Reshaping a minibinder against a GLPGLI family protein

The target was a GLPGLI family protein from Flavobacteriaceae, or possibly one domain of it: MKTLKLFTGLLVIFVTFGWKTNNPNCKNSTYILNQVQEKYDSNQKWGTSEIKLHIQEPRVNNPQRYTKLNLKNSDDYFEMERFREDGIVKRILTGNGESKIFLNGESELSKAIIEQYRLNVERSLGHKKFYKLMYGLPMSLSNNFWEQIRPAQKAEYKGRDVYRVAMELKDEMISKHWTLIIEVETYTLLAIEFNHPEDPGKEEEIITFEGEFDINGMKIPRIRNWYIKGTNEYLGTDIIVEELK

The starting binder was a helical design of 63 residues: MLTREEALEQAKRFLELYEKKKGELTQEEKNTIKAALKIAGKKNLKAFRAALEILFDILKKYE

The predicted pose of the binder on its target:
Amino acid sequence: MKTLKLFTGLLVIFVTFGWKTNNPNCKNSTYILNQVQEKYDSNQKWGTSEIKLHIQEPRVNNPQRYTKLNLKNSDDYFEMERFREDGIVKRILTGNGESKIFLNGESELSKAIIEQYRLNVERSLGHKKFYKLMYGLPMSLSNNFWEQIRPAQKAEYKGRDVYRVAMELKDEMISKHWTLIIEVETYTLLAIEFNHPEDPGKEEEIITFEGEFDINGMKIPRIRNWYIKGTNEYLGTDIIVEELK
Amino acid sequence: MLTREEALEQAKRFLELYEKKKGELTQEEKNTIKAALKIAGKKNLKAFRAALEILFDILKKYE
Repeated sequence: MKTLKLFTGLLVIFVTFGWKTNNPNCKNSTYILNQVQEKYDSNQKWGTSEIKLHIQEPRVNNPQRYTKLNLKNSDDYFEMERFREDGIVKRILTGNGESKIFLNGESELSKAIIEQYRLNVERSLGHKKFYKLMYGLPMSLSNNFWEQIRPAQKAEYKGRDVYRVAMELKDEMISKHWTLIIEVETYTLLAIEFNHPEDPGKEEEIITFEGEFDINGMKIPRIRNWYIKGTNEYLGTDIIVEELK
Repeated sequence: MLTREEALEQAKRFLELYEKKKGELTQEEKNTIKAALKIAGKKNLKAFRAALEILFDILKKYE
């Protein structure tokens, strides 16, 4: 009787989920995303990694900008220190909800300075979301991140055969809708489009990736160029220079 | 490991190659080169070395 109930239970589970085991195709977005993540993090180190990076972030209006980043994923710890011509801002968010913000090393700041430099927790949370997502690519694109992922579409991108993998995020980051551009032959993440399909007049951005940076047995995209998608207006470049000790 | 003198010699070599090949570069490559040059001008030897690596990686596609 126990053996028959177990067999019947397994049969029901197999019938319910057997559909997934018989879905062979290269257009399966979940399969493709898993292959991309395997390429960049074959040992699944992201969730427990400490990531300490020197990131050069030259912009047209701030050519000297750079950031020192510290992410401790086990503890949900975030620290950034951004160096600009108009000041050095350091933001700390601990996993237990504590927030510390410094301007040029000072934490006791006037209301006017706080407003001018946006030295508040809400802004720090936005930076944490940005850096954790963008410097955890593609590992940061877990099922907890996107609400919906669409079937992959084959396309050509700059003379290369690619998959286009569209997803709707649970929470907006740059846009609500992302399209990953992934090289077919290598599963290399080449670009991300930040789309606005429900507002066609709104400008879309694209980030392009070149090279890989080795850290903690993972690879992450090293050189990042930002553009307005429709006009190809150049917005800036991010470059991972070194791991900090 | 590059010394400061070796790094400056590499920068001069890069500029010579860039002048020869700049008409063949894509706009994205030009943007990356400009960013790397801004980084190479900084007082940080590791940033300078990373920038030189990027600069020469771009140009060797055209050798």

The site lay across the target's strands and neighboring loops. It offered hydrophobic surface at Ile223, Ile239 and Val241, prolines at 58 and 63, tyrosines at 227 and 234, and charges including Lys158, Arg222 and Glu242. The binder met it with its second and third helices and the loop between them.

Every structure and every effect described here came from computation rather than measurement. Each trial changed the incumbent, meaning the best binder so far, and was compared with it.

The first trial put lysine in place of Glu28 and tyrosine in place of Asn31, and predicted binding suffered. On the binder's second helix, Glu28 had formed a salt bridge with the target's Lys158, while Asn31 had hydrogen bonded to the target's Tyr227. The variant had no reliable pose. Setting lysine against lysine could explain that, though the bulkier tyrosine may have contributed.

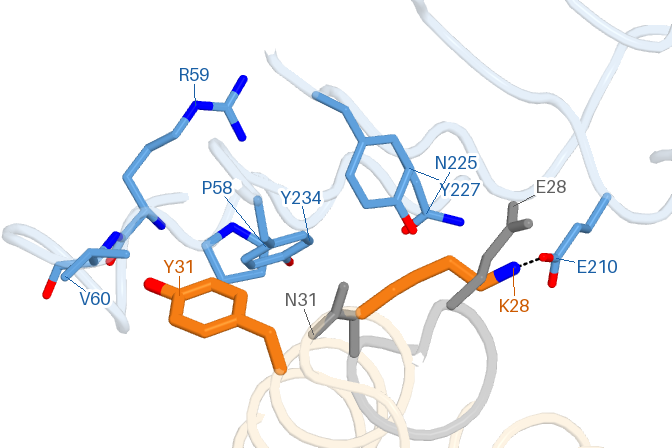
Lysine at 28 and tyrosine at 31 near the target's Asn225, Tyr227 and Tyr234, with old side chains gray, new ones orange and target residues blue. The close-ups each come from a single predicted structure, whose polar contacts are dashed; a bond that most other predictions lack is treated as absent in the text.

With glutamine in place of Thr32 and tyrosine in place of Ile39, predicted binding was weaker than the incumbent's. Thr32 had rested on the target's Ile223 and hydrogen bonded to its Asn225; Ile39 had lain against its Gln56 and Ile239. Both replacements were longer and perhaps did not fit, but no dependable placement emerged to show it.

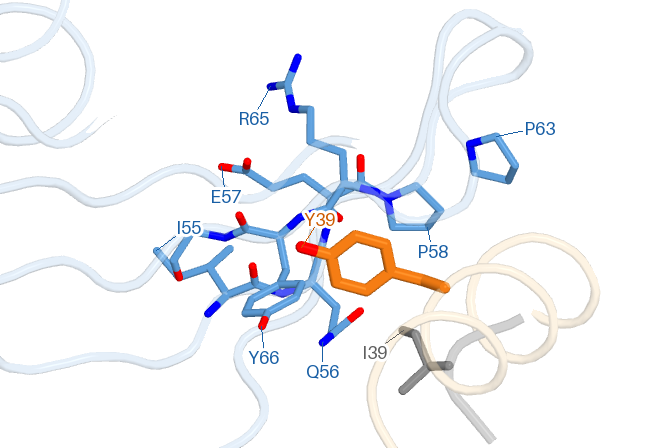
Tyrosine at 39, overlaid on the earlier pose, near the target's Gln56, Pro58 and Pro63.

Phenylalanine in place of Thr32, on its own, was predicted to disfavor complex formation. The binder could not be placed with confidence. Threonine has a methyl group for the target's Ile223 and a hydroxyl for its Asn225. Phenylalanine lacks that hydroxyl and, like glutamine, needs more room, so I inferred that this position preferred something compact.

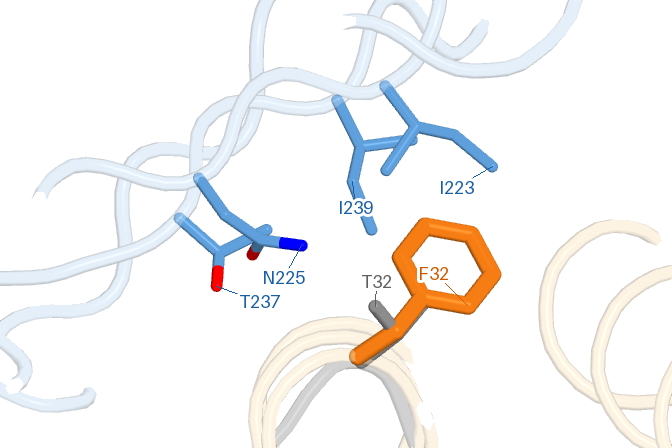
Phenylalanine at 32, overlaid on the earlier pose, near the target's Ile223 and Asn225.

When it came to phenylalanine in place of Lys38, predicted binding improved. Old and new side chains both reached from the second helix to the target's Pro63. Aromatic rings stack well on proline, so the gain probably came from a better match to the same partner. This variant became the incumbent.

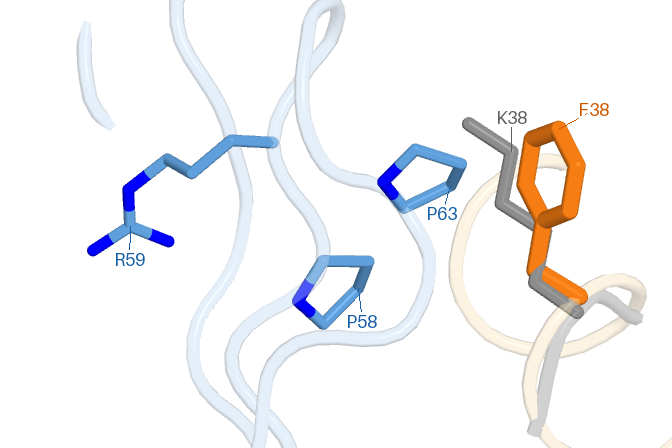
Phenylalanine at 38 beside the target's Pro58, Arg59 and Pro63.

With leucine in place of Glu28 and proline in place of Ala36, predicted binding was far weaker. In the incumbent, Glu28 paired with the target's Lys158 and hydrogen bonded to its Thr208, Asn225 and Tyr227, none of which a leucine side chain can do. Ala36 had only grazed the target's Ile239, but proline tends to break a helix. Either change could explain why no credible pose remained.

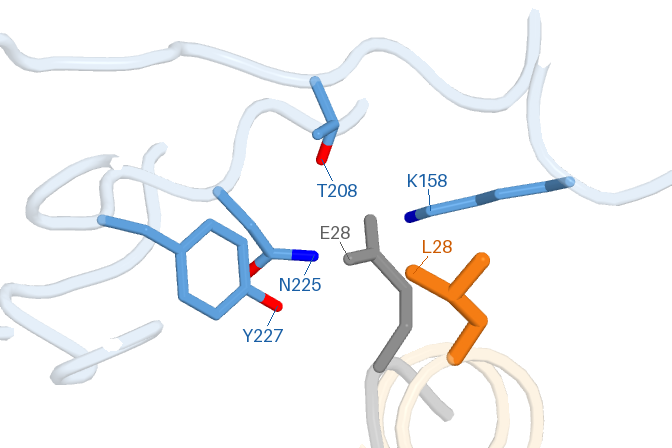
Leucine at 28, overlaid on the earlier pose, near the target's Lys158, Thr208, Asn225 and Tyr227.

Histidine in place of Asn31, together with aspartate in place of Asn44, was expected to favor complex formation. His31 kept the hydrogen bond to the target's Tyr227 and the contact with its Tyr234, and now also leaned on Tyr227, as a polar ring can. In the loop, Asn44 had brushed the target's His54, whereas Asp44 sat near the like charge of its Glu242. Histidine looked the likelier contributor, but it was not tested alone. Both changes were carried forward.

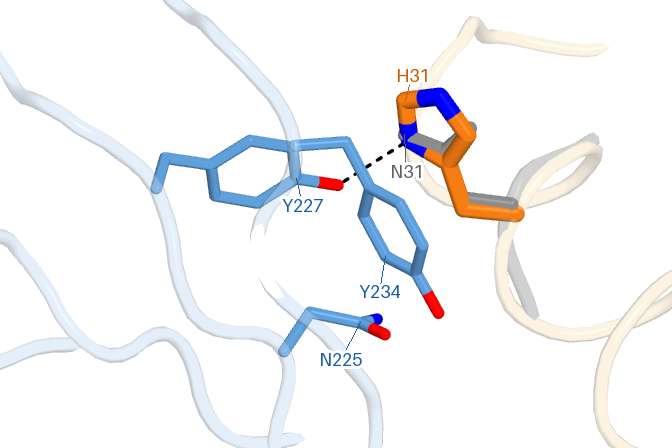
Histidine at 31 beside the target's Asn225, Tyr227 and Tyr234.

As for glutamate in place of Lys34 and glycine in place of Lys46, computed binding improved. Position 34 made no lasting target contact either way. Gly46, in the third helix, gave up a salt bridge to the target's Glu242 and scarcely met the surface. Meanwhile, the binder's Glu28 gained packing against the target's Tyr227, and its Phe38 reached the target's Pro58. The binder may have settled a little differently, and both changes stayed.

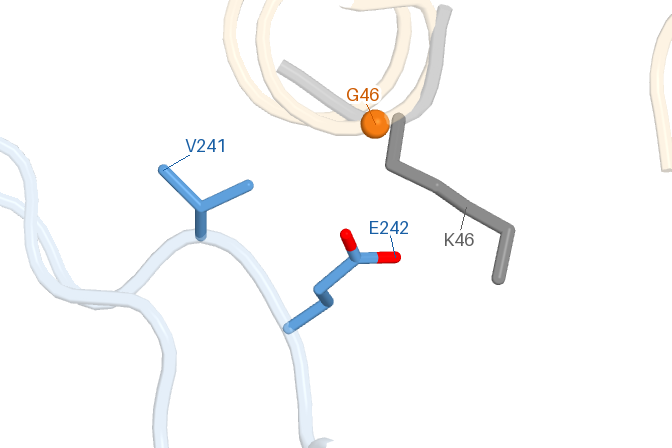
Glycine at 46 near the target's Val241 and Glu242.

With tyrosine in place of Phe14 and glycine in place of Ala50, predicted binding was stronger than the incumbent's. Position 14, in the first helix, had no steady partner on the target. Ala50 had rested on the target's Val241, which glycine only skimmed. Yet the binder's Ile39, Ala47 and Ile54 gained contacts with the target's Pro58, Gln56 and Arg222 respectively, while its Lys61 lost a salt bridge to the target's Glu210. Removing a methyl group perhaps let the third helix lie closer, though the tyrosine could also have mattered. This became the incumbent.

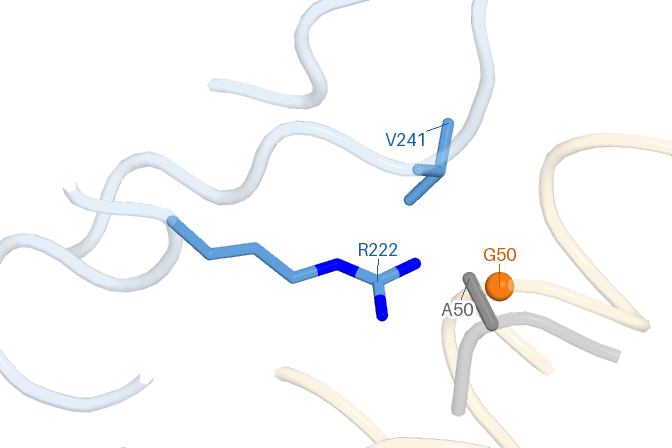
Glycine at 50 near the target's Arg222 and Val241.

Leucine in place of Asp44 was predicted to strongly disfavor complex formation. It removed the like charge near the target's Glu242, but only brushed the target's His54 and Gln56, and the binder's Lys42 stopped packing against Gln56. Those contacts hardly explained so large a drop. Asparagine and aspartate both readily support turns, so leucine may have unsettled the loop.

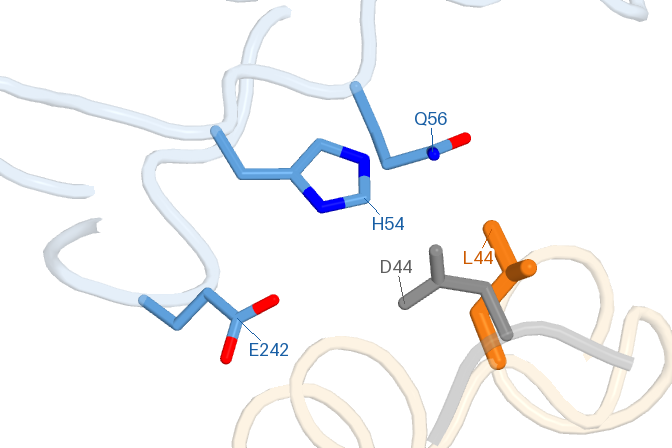
Leucine at 44 near the target's His54, Gln56 and Glu242.

In the case of glutamate in place of His31 and glutamine in place of Lys42, predicted binding suffered badly. His31 had engaged the target's Tyr227 and Tyr234, and Lys42 had hydrogen bonded to its Gln56 and the backbone of its Gln64. Neither replacement held a steady contact, and the binder shifted. Releasing both ends of the second helix at once was plausibly too much.

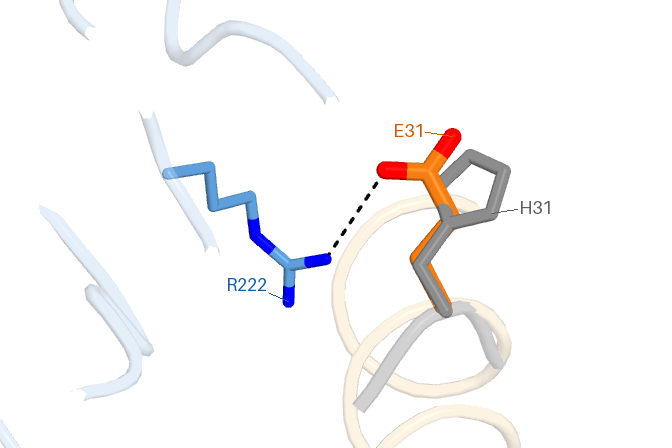
Glutamate at 31, with the old binder overlaid on the new pose and the target's Arg222 drawn.

With histidine in place of Ile39 and leucine in place of Ala51, modelled binding was far weaker. Ile39 had nestled among the target's Gln56, Pro58 and Ile239, while Ala51 just reached its Val241. No trustworthy pose was found. A polar ring, like the earlier tyrosine, may have suited that largely nonpolar spot poorly, or leucine may have crowded the third helix.

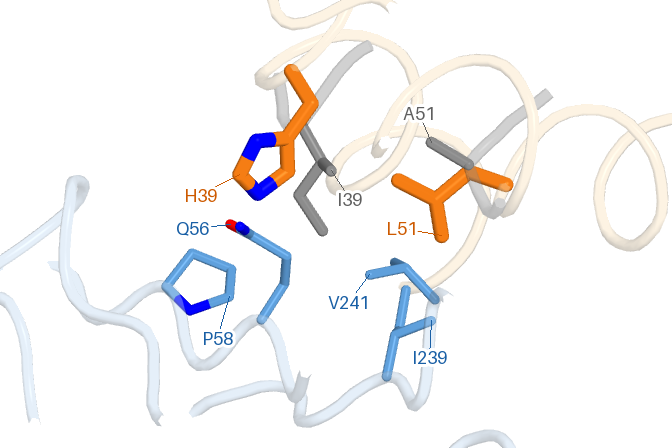
Histidine at 39 and leucine at 51, overlaid on the earlier pose, near the target's Gln56, Pro58, Ile239 and Val241.

Methionine in place of Gln27, with asparagine in place of Lys42, was predicted to leave complex formation about the same. Met27 lay against the target's Tyr227 and Asn232, which glutamine had only grazed, while the shorter Asn42 lost the hydrogen bonds to the target's Gln56 and Gln64. A gain may have offset a loss, or neither mattered much. The incumbent stood.

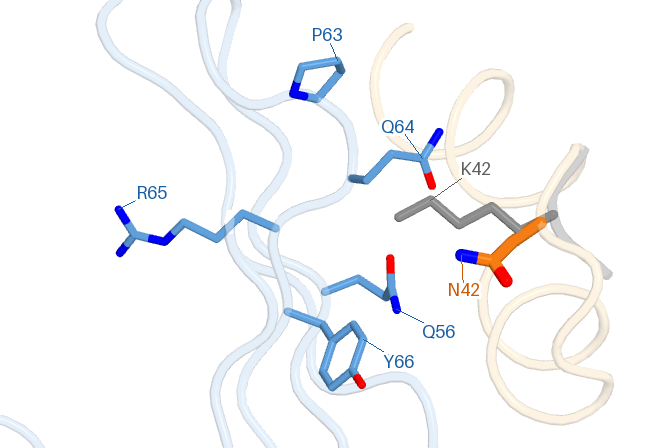
Asparagine at 42 near the target's Gln56, Gln64 and Arg65.

With phenylalanine in place of Gln27 and tryptophan in place of Ile54, predicted binding suffered heavily. Gln27 had been peripheral, but Ile54 had fitted against the target's Arg222, Ile223 and Ile239. I suspected that tryptophan was too large there, although the uncertain pose and the paired change left that open.

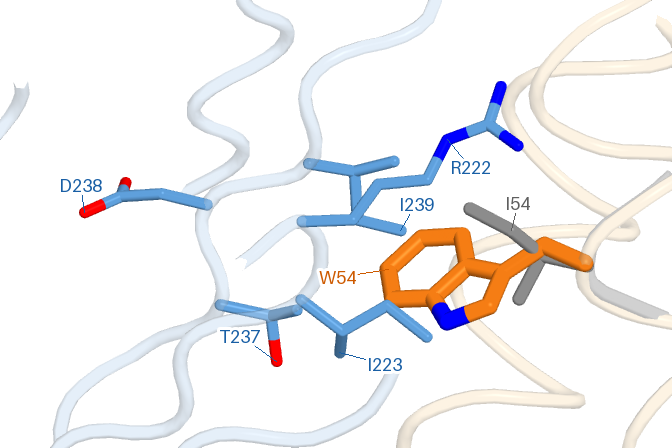
Tryptophan at 54, overlaid on the earlier pose, near the target's Arg222, Ile223 and Ile239.

With alanine in place of Lys43, computed binding was about the same as the incumbent's. Neither residue at this loop position held on to the target. The neighboring Lys42 lost its hydrogen bond to the backbone of the target's Gln64, suggesting that this bond was dispensable. The change was not kept.

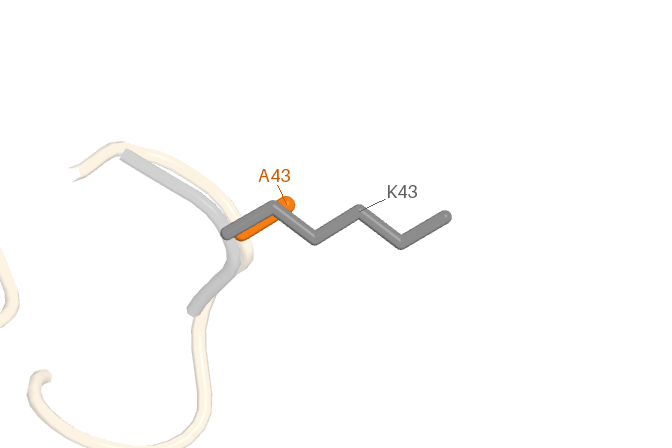
Alanine at 43, with no target residue close enough to draw.

Tryptophan in place of Glu28, along with leucine in place of Ile54, was expected to greatly disfavor complex formation. No convincing pose survived. Tryptophan could not replace the salt bridge to the target's Lys158, and leucine, though as hydrophobic as isoleucine, branches differently and may have fitted the target's Ile223 and Ile239 less well. Their shares could not be separated.

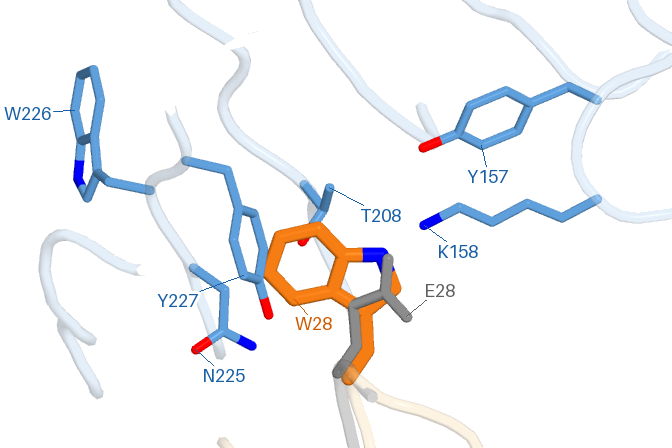
Tryptophan at 28, overlaid on the earlier pose, near the target's Lys158, Thr208 and Tyr227.

On the matter of glutamate in place of Gln27, predicted binding was essentially unaffected. The faint contact with the target's Tyr227 and Asn232 disappeared, apparently at little cost, as one might expect at the rim of an interface. The incumbent remained.

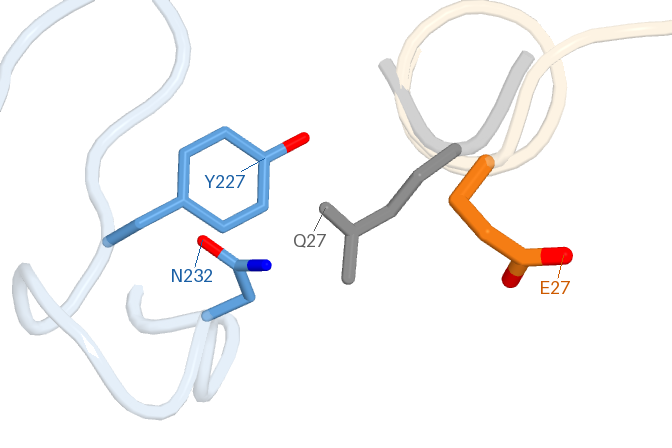
Glutamate at 27 near the target's Tyr227 and Asn232.

With aspartate in place of Ala35 and histidine in place of Ile54, predicted binding was far weaker. Ala35 had sat against the target's Thr237, and Ile54 against its hydrophobic Ile223 and Ile239. The variant had no reliable placement. Burying polar groups without partners is costly, and either change may have done so.

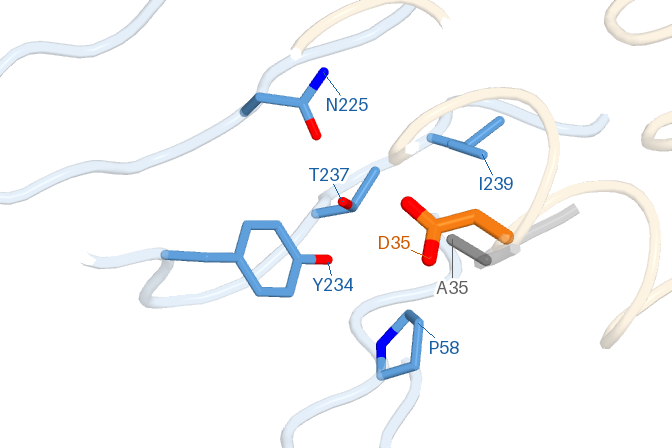
Aspartate at 35, overlaid on the earlier pose, near the target's Asn225, Thr237 and Ile239.

Glutamine in place of Ala35, with tyrosine in place of Phe38, was predicted to sharply disfavor complex formation. Again the pose was uncertain. Tyrosine kept the ring that had met the target's Pro58 and Pro63, adding a hydroxyl, whereas glutamine demanded much more space over the target's Thr237. Crowding at 35 seemed the likelier cause, but was not isolated.

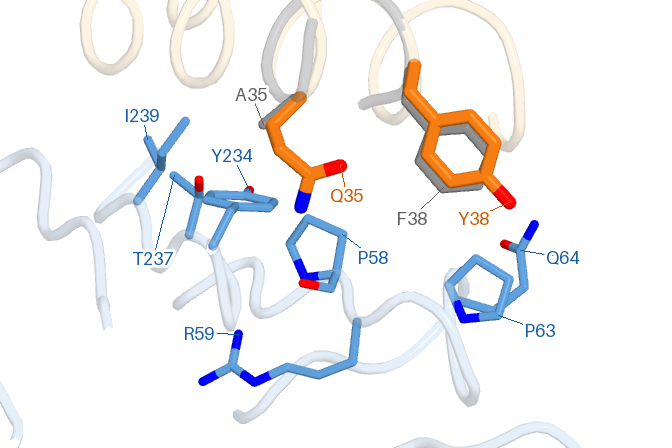
Glutamine at 35 and tyrosine at 38, overlaid on the earlier pose, near the target's Pro58, Pro63 and Thr237.

The best design overall came from the eighth trial and carried Tyr14, His31, Glu34, Phe38, Asp44, Gly46 and Gly50. Its interface was modelled with confidence, and its predicted binding was far better than at the start: MLTREEALEQAKRYLELYEKKKGELTQEEKHTIEAALFIAGKKDLGAFRGALEILFDILKKYE

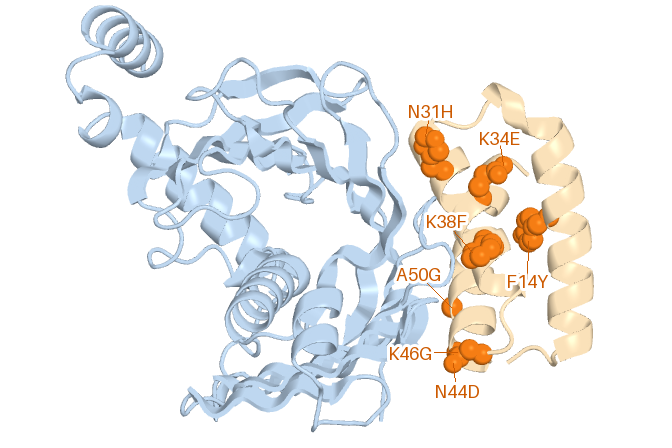
The final complex, with the target pale blue, the binder pale orange and the side chains that differ from the start as orange spheres.

So what did this target want? Along the binder's second helix, the predictions favored glutamate at 28 for the target's Lys158, histidine at 31 for its tyrosines, compact threonine at 32 for its Ile223 and Asn225, alanine at 35 over its Thr237, and phenylalanine at 38 for its prolines. They favored isoleucines at binder positions 39 and 54 around the target's Ile239, and a short polar residue at 44. Glycines at 46 and 50 accompanied gains. The binder's Lys42 reached the target's glutamines but was replaceable in one pairing, and its Glu53 paired with the target's Arg222 but went untested.

The predictions argued against phenylalanine at 32 and leucine at 44. More tentatively, since these changes came in pairs, they argued against losing the acid at 28, enlarging Ala35, putting proline in the second helix, or replacing either of those isoleucines.